# Nanobody mutations against a resolvase/invertase-type recombinase domain

Target sequence: MSNSGLAAVLDAPRMAIGSTYGYMRVPCNVPDRKVCRLENQVVRYAKARGLYFVRFFSEFNCGSREAFEELVVELIHTDSHHVVVPSLRHLSHNALLQDLMLDRLSFTAHADVYAVHLKSKFE

Starting nanobody sequence: EVQLQASGGGLVQAGGSLRLSCAASRSLSDLKYVGWYRQAPGKQRELVASINIYGYTLYPDSVKGRFAISRDNAENTVYLQMNSLKPEDTAVYYCNTYLNFSRSFWGQGTQVTVSS

The predicted pose of the binder on its target:
């Protein structure tokens, strides 16, 4: 039992300021092991920066943005201001759409976006 | 695969309290996240409390200070204590979990009705 976690929530209203969500695309042909590696990279990135990681919103269908819109709503609802992606390509491969999504996170959800640089030597 | 069973809902007067339970078919130590969400008719499902495997809790302002989420690993159950209930808290309450960070599982809902 962690008293510090419970006490922080009950006694310290500022604990929510570090709340962080992940966002990623999981194409249907990607092995589960690779998805788990990406997830772990995102979680480790957040932990290294002292951010409290909540959960992922993930897109499973090609071109979909349903999970992105749900993320925006939940960021606003929980007053959370941090999003971590494996790379900006997980928002979109299209530069214009990527910029629009970053703008939506910044101006609508007041969230900062962090990209973990993928360290793949052969992919 | 995870089975979740949400219970503890009911009818209560404004200002009253209820305690919801979410029982899991697996050890809570395997669940990366447990969240309580609610959905009122005609509204979007919204988070009311979450706790992750590290014990970090999160509440939206609408319930902060009134609701408390907790884990009981011995009973394999996550609880939502709801105090100072208001009519606007009337909704179906659902618990959900993620086995790894991206695959979610939801329990059946339990109705909470707060009368004035």
């Amino acid at each position: 039992m962690s008293n510090s976690g419970l006490a922080a929530v009950l006694d310290a209203p500022r604990m929510a300021i570090g709340s962080t969500y992940g966002y990623m695309r999981v194409p249907c042909n990607v092995p589960d092991r690779k998805v788990c590696r990406l997830e772990n990279q995102v979680v480790r990135y957040a932990k290294a920066r002292g951010l409290y990681f909540v959960r992922f919103f993930s897109e499973f269908n090609c071109g979909s943005r349903e999970a992105f819109e749900e993320l925006v709503v939940e960021l606003i609802h929980t007053d959370s201001h941090h999003v971590v992606v494996p790379s900006l390509r997980h928002l979109s491969h299209n530069a214009l759409l990527q910029d629009l999504m970053l703008d939506r996170l910044s101006f609508t959800a007041h969230a900062d976006v962090y990209a973990v640089h993928l360290k793949s030597k052969f992919e | 695969e995870v089975q979740l069973q949400a219970s503890g809902g009911g009818l209560v007067q404004a200002g009253g309290s209820l305690r919801l339970s979410c029982a899991a078919s697996r050890s809570l130590s395997d669940l990366k996240y447990v969240g309580w969400y609610r959905q009122a008719p005609g509204k979007q499902r919204e988070l009311v409390a979450s706790i992750n495997i590290y014990g970090y809790t999160l509440y939206p302002d609408s319930v902060k200070g009134r609701f408390a989420i907790s884990r009981d690993n011995a009973e394999n159950t996550v609880y939502l204590q709801m105090n100072s209930l208001k009519p606007e808290d009337t909704a179906v309450y659902y618990c959900n979990t993620y086995l790894n960070f991206s695959r979610s599982f939801w329990g059946q809902g339990t109705q909470v009705t707060v009368s004035s």

The target is a resolvase/invertase-type recombinase catalytic domain-containing protein from an unclassified Amycolatopsis. The site centres on target residues 52 to 56, where a loop runs into a strand. It is flanked by one helix bearing E39, N40, V43 and K47 and another bearing E74, H77 and T78, with S19 on a nearby strand.

The nanobody binder meets this surface with its three complementarity-determining regions (CDRs) and part of its framework. Residues are numbered sequentially along each chain, not by an antibody scheme. All structures are models, and every binding outcome is a prediction computed from them rather than a measurement. Each variant is built on and compared with the working design, the best found up to that point.

## 1. Y to L at position 54

Changing Y to L at position 54, in CDR2, is predicted to strengthen binding. Neither side chain makes steady contact with the target, so local contacts do not explain the gain. Elsewhere, binder framework residue L47 begins to pack against target E74. This variant becomes the working design.

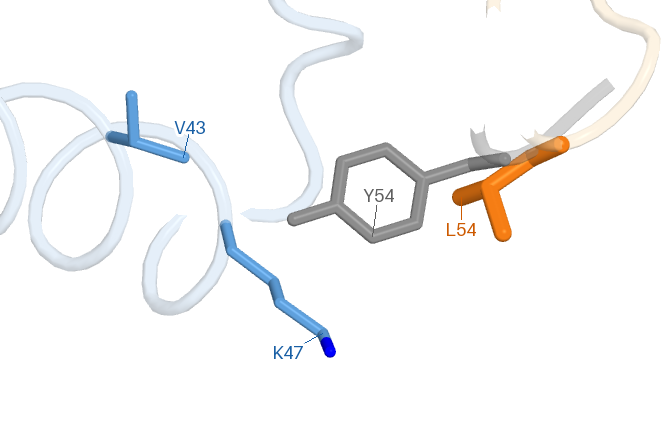
Y to L at position 54 near target V43 and K47, with the old side chain gray, the new one orange and target residues blue. Dashes in these pictures mark polar contacts in a single prediction; a bond that most other predictions lack is treated as absent in the text.

## 2. N to R at position 100

With N to R at position 100, in CDR3, the modelled interface deteriorates sharply. The asparagine only grazes target E39, and the arginine variant has no reliable docked pose. A positive charge might seem suited to a neighbouring glutamate, but the much longer side chain may not fit here. N100 stays.

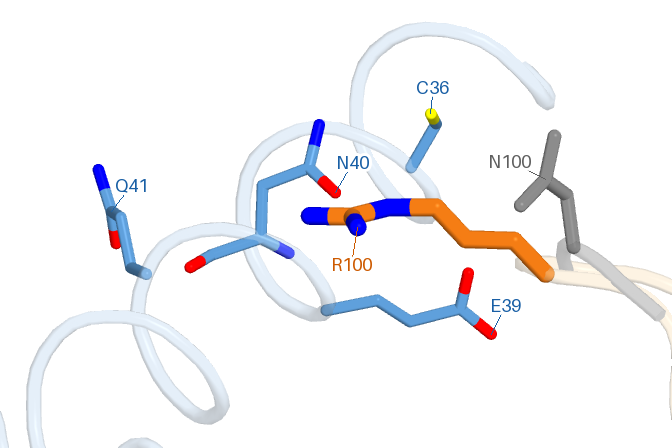
N to R at position 100, overlaid on the earlier design's pose, with target C36, E39, N40 and Q41.

## 3. K to F at position 32 and Y to Q at position 98

Together, K to F at position 32 (CDR1) and Y to Q at position 98 (CDR3) are predicted to boost binding greatly. Binder K32 has no steady partner, whereas F32 packs against target F53. Binder Y98 rests on target F56; Q98 keeps that contact, adds packing on R55 and hydrogen-bonds to the F56 backbone. Binder Y37 stops packing against target E74.

Aromatic packing and an amide able to pair with a strand's backbone are both plausible benefits, but their shares cannot be separated. Both mutations are carried forward.

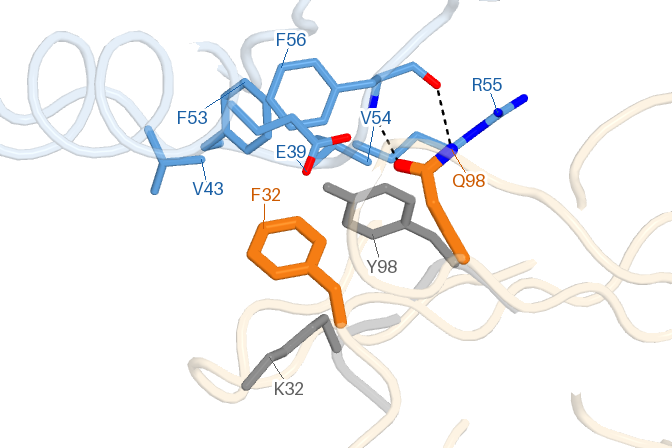
K to F at position 32 and Y to Q at position 98, with target E39, V43 and F53 to F56.

## 4. L to I at position 58 and R to L at position 103

The pairing of L to I at position 58 (CDR2) with R to L at position 103 (CDR3) is predicted to weaken binding severely. Isoleucine keeps the leucine's contacts with target V54 and T78 but misses S19. Binder R103 forms a salt bridge with target D32, while L103 has no stable contact. Binder Q98 also loses its packing on target F56. The missing charge pair, the altered branching or both could be responsible, and neither mutation is kept.

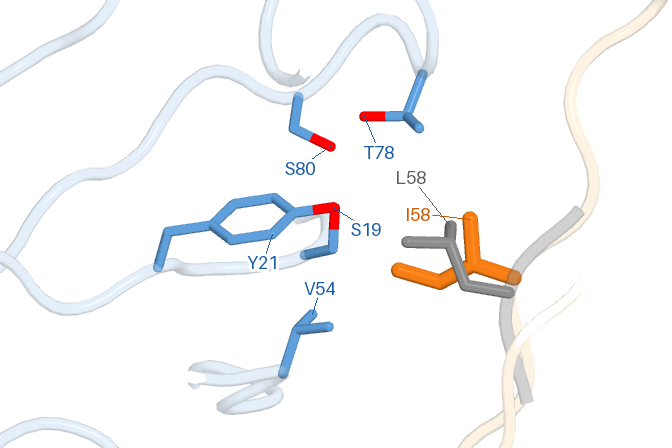
L to I at position 58, with target S19, Y21, V54, T78 and S80.

## 5. L to F at position 54

The modelled interface improves with L to F at position 54. Where the leucine has no steady contact, phenylalanine packs against target V43 and K47. Binder Y56 also gains a hydrogen bond to target S19 and packing on target V54. The ring probably suits the nonpolar surface formed by the valine and the lysine's hydrocarbon stem. The original tyrosine makes no such contact, so its hydroxyl may be unwelcome here. Binder F54 joins the working design.

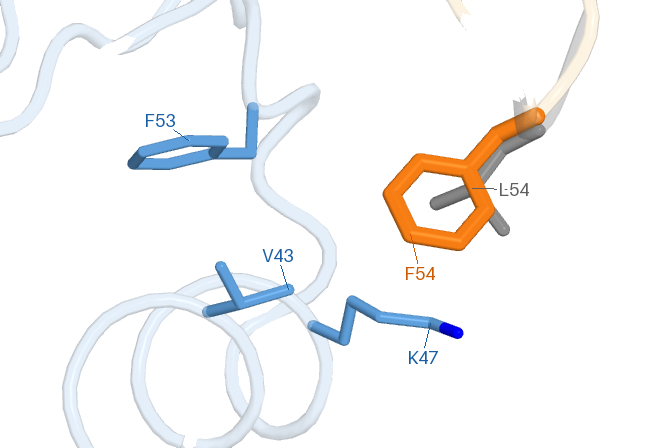
L to F at position 54, with target V43, K47 and F53.

## 6. Y to M at position 33 and F to I at position 54

Combining Y to M at position 33 (CDR1) with F to I at position 54 is predicted to diminish binding greatly. In the working design, binder Y33 lies against target V54 and R55, and binder F54 against target V43 and K47. The variant cannot be placed on the target with confidence. Losing both flat rings may remove too much packing, though neither mutation is isolated. Both are discarded.

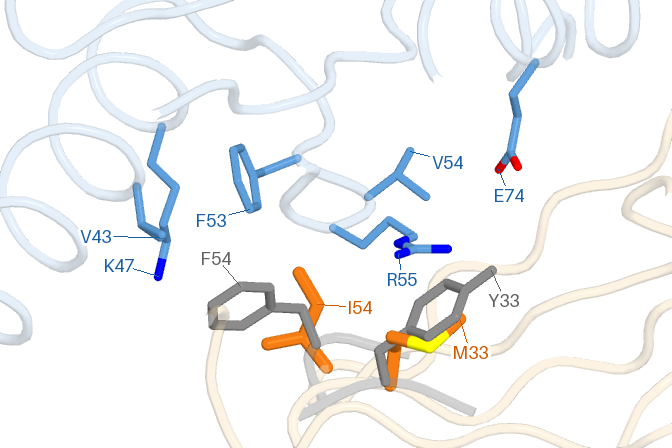
Y to M at position 33 and F to I at position 54, overlaid on the earlier design's pose, with target V43, K47, F53, V54, R55 and E74.

## 7. F to Y at position 32

Predicted binding is essentially unchanged by F to Y at position 32. The phenylalanine packs against target F53, while the tyrosine has no consistent contact. This suggests that the F53 contact is dispensable and may not be the main source of the gain in variant 3. The working design keeps F32.

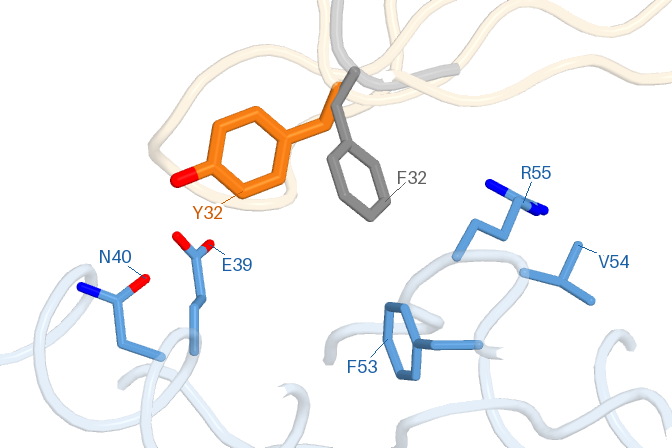
F to Y at position 32, with target E39, N40, F53, V54 and R55.

## 8. F to M at position 101

After F to M at position 101, in CDR3, the modelled interface holds about level. The phenylalanine touches target E39, N40, V43 and F56, and methionine retains only E39 and F56. Binder L58 gains packing on target S19, while binder F54 loses target K47 and binder S102 loses its backbone hydrogen bond to target E39. A flexible hydrophobic side chain appears adequate here, but F101 stays.

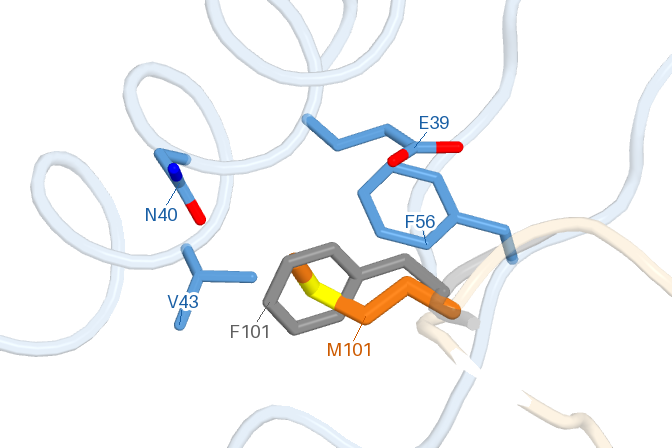
F to M at position 101, with target E39, N40, V43 and F56.

## 9. Y to R at position 56

A large drop in binding strength is predicted for Y to R at position 56, in CDR2. The tyrosine hydrogen-bonds to target S19 and packs against S19, Y52 and V54. Arginine engages only target Y52, through packing and a backbone hydrogen bond, and binder F54 loses contact with target V43. A charged, flexible chain probably covers this uncharged patch less well than a ring does. The mutation is dropped.

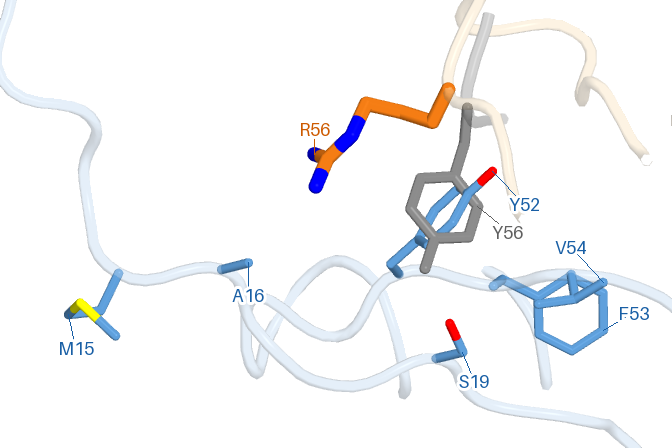
Y to R at position 56, with target M15, A16, S19, Y52, F53 and V54.

## 10. F to Y at position 101

Changing F to Y at position 101 has little effect on predicted binding. The ring still packs against target E39, V43 and F56, and a hydrogen bond replaces the packing on target N40. That bond may only repay the cost of taking the hydroxyl out of water. F101 is retained.

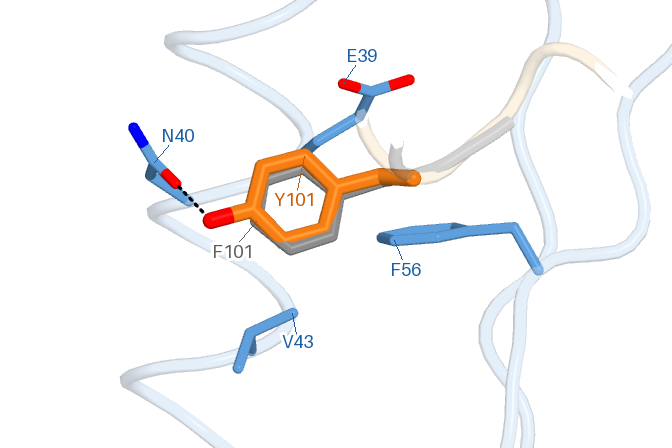
F to Y at position 101, with target E39, N40, V43 and F56.

## 11. Y to F at position 56

With Y to F at position 56, the modelled interface neither improves nor deteriorates appreciably. The hydrogen bond to target S19 disappears, but the ring still rests on target S19, Y52 and V54. Read alongside variant 9, this suggests that the ring matters more than its hydroxyl. Binder Y56 remains.

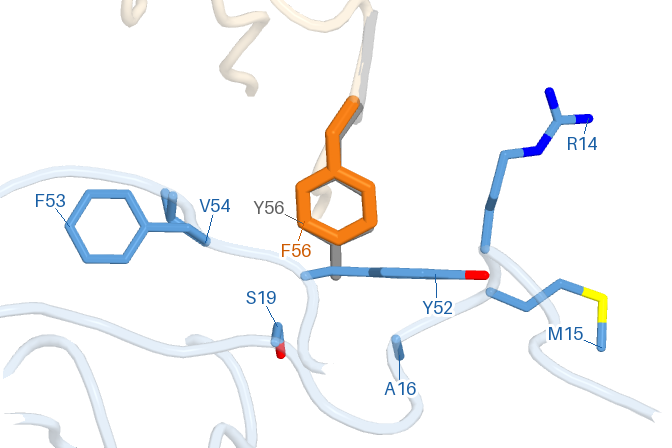
Y to F at position 56, with target R14, M15, A16, S19, Y52, F53 and V54.

## 12. Q to K at position 98

The mutation Q to K at position 98 is predicted to weaken binding drastically. The glutamine packs against target R55 and hydrogen-bonds to the backbone of target F56, whereas the lysine variant yields no dependable pose. Lysine lacks the amide and would bring a positive charge close to R55, either of which could explain the loss. Q98 stays.

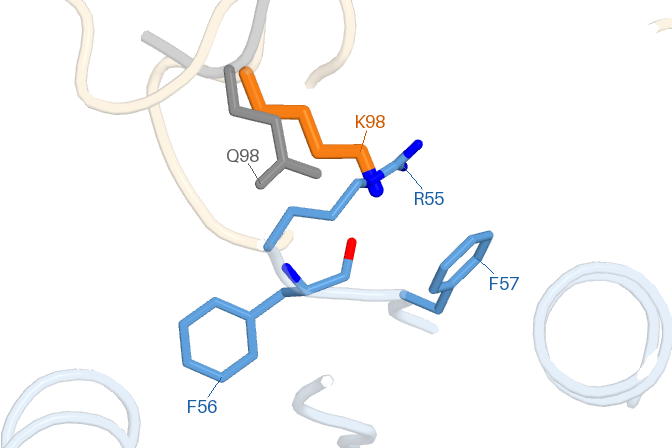
Q to K at position 98, overlaid on the earlier design's pose, with target R55, F56 and F57.

## 13. L to R at position 58

The modelled interface deteriorates greatly with L to R at position 58. Leucine packs against target V54 and T78. Arginine gives up that packing, lies against target S19, and hydrogen-bonds to S19, S80 and the T78 backbone. These polar contacts apparently cannot make up for lost hydrophobic packing and the cost of confining a charge. The leucine is kept.

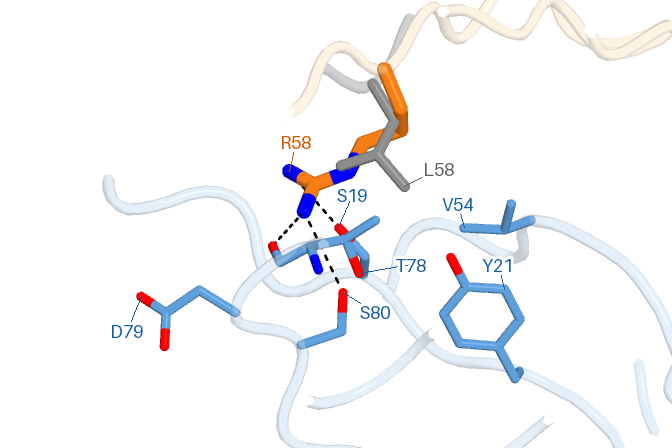
L to R at position 58, with target S19, Y21, V54, T78, D79 and S80.

## 14. F to E at position 32 and S to G at position 104

Introducing F to E at position 32 along with S to G at position 104 (CDR3) is predicted to diminish binding. Binder F32 packs against target F53 and binder S104 brushes target R55; neither replacement makes steady contact. Binder F54 loses target K47 and binder Y56 loses its hydrogen bond to target S19, although binder Y37 regains packing on target E74.

Variant 7 tolerates losing the F53 contact, so the new charge or the glycine's flexibility may matter more. Neither mutation is carried forward.

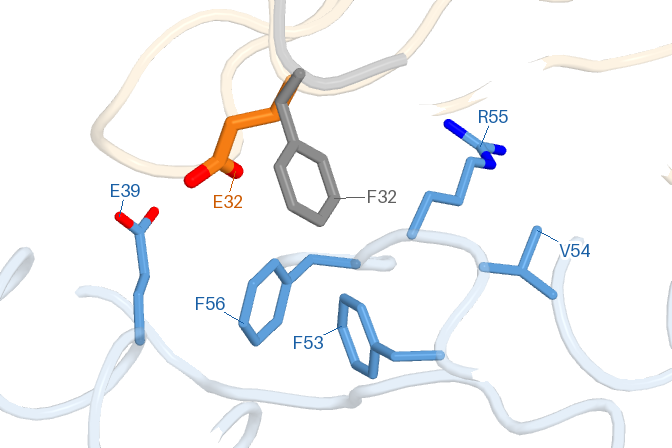
F to E at position 32, with target E39 and F53 to F56.

## 15. N to S at position 52

Changing N to S at position 52, in CDR2, is predicted to weaken binding. The asparagine hydrogen-bonds to the backbone of target F53, which serine only skims. Binder Y37 gains packing on target E74, but this does not offset the loss. Serine is probably too short to make the backbone bond, and N52 remains.

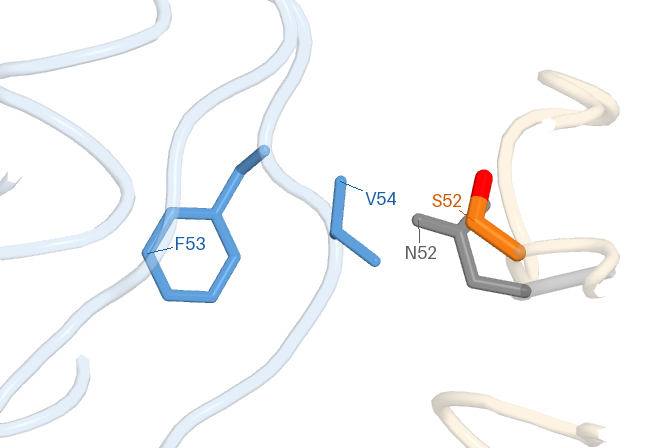
N to S at position 52, with target F53 and V54.

## 16. N to M at position 96

The mutation N to M at position 96, at the base of CDR3, is predicted to boost binding. Asparagine makes only marginal contact with target R55, while methionine packs against it. The longer, nonpolar side chain probably fits along the arginine's hydrocarbon stem, outweighing the loss of the hydrogen bond between binder Y37 and target E74. M96 is carried forward.

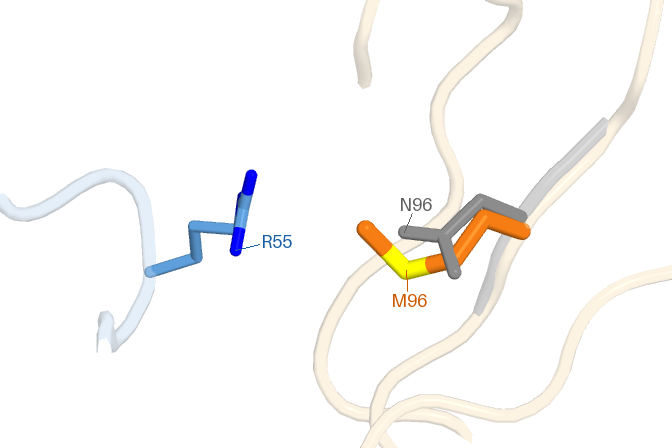
N to M at position 96, with target R55.

## The resulting design

Variant 16 is the best overall. It has a confidently modelled interface and is predicted to bind far more strongly than the starting nanobody. The net mutations are K to F at position 32, Y to F at position 54, N to M at position 96 and Y to Q at position 98.

Final nanobody sequence: EVQLQASGGGLVQAGGSLRLSCAASRSLSDLFYVGWYRQAPGKQRELVASINIFGYTLYPDSVKGRFAISRDNAENTVYLQMNSLKPEDTAVYYCMTQLNFSRSFWGQGTQVTVSS

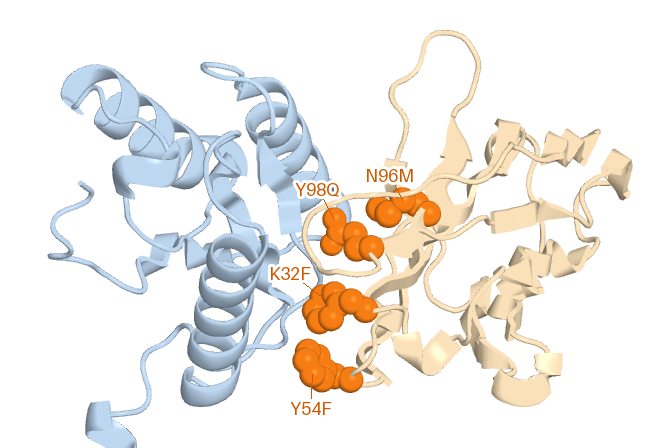
The final complex, with the target pale blue, the binder pale orange and side chains that differ from the start as orange spheres.

## What this target wants from a binder

The predictions favor neutral side chains around target R55, which is packed by binder Y33, M96 and Q98 and hydrogen-bonded by Y37. They also favor amides that reach the target backbone: binder N52 at F53 and V54, and binder Q98 at F56.

Around this core, nonpolar packing is preferred. The binder does best with phenylalanine at position 54 against target V43 and K47, an aromatic ring at 56 over target S19, Y52 and V54, and leucine at 58 against target V54 and T78. Position 101 accepts F, Y or M, and position 32 accepts F or Y. Binder S102 hydrogen-bonds to target E39, and framework residues E46, L47 and P60 meet target H77, but none of these is varied.

The predictions argue against arginine at binder positions 56, 58 and 100, lysine at 98 and serine at 52. Binder Y33, R103 and S104 are prudent to keep, although each is changed only in an unfavorable pair. Extra hydrogen bonds alone do not raise predicted binding, particularly when they displace hydrophobic packing.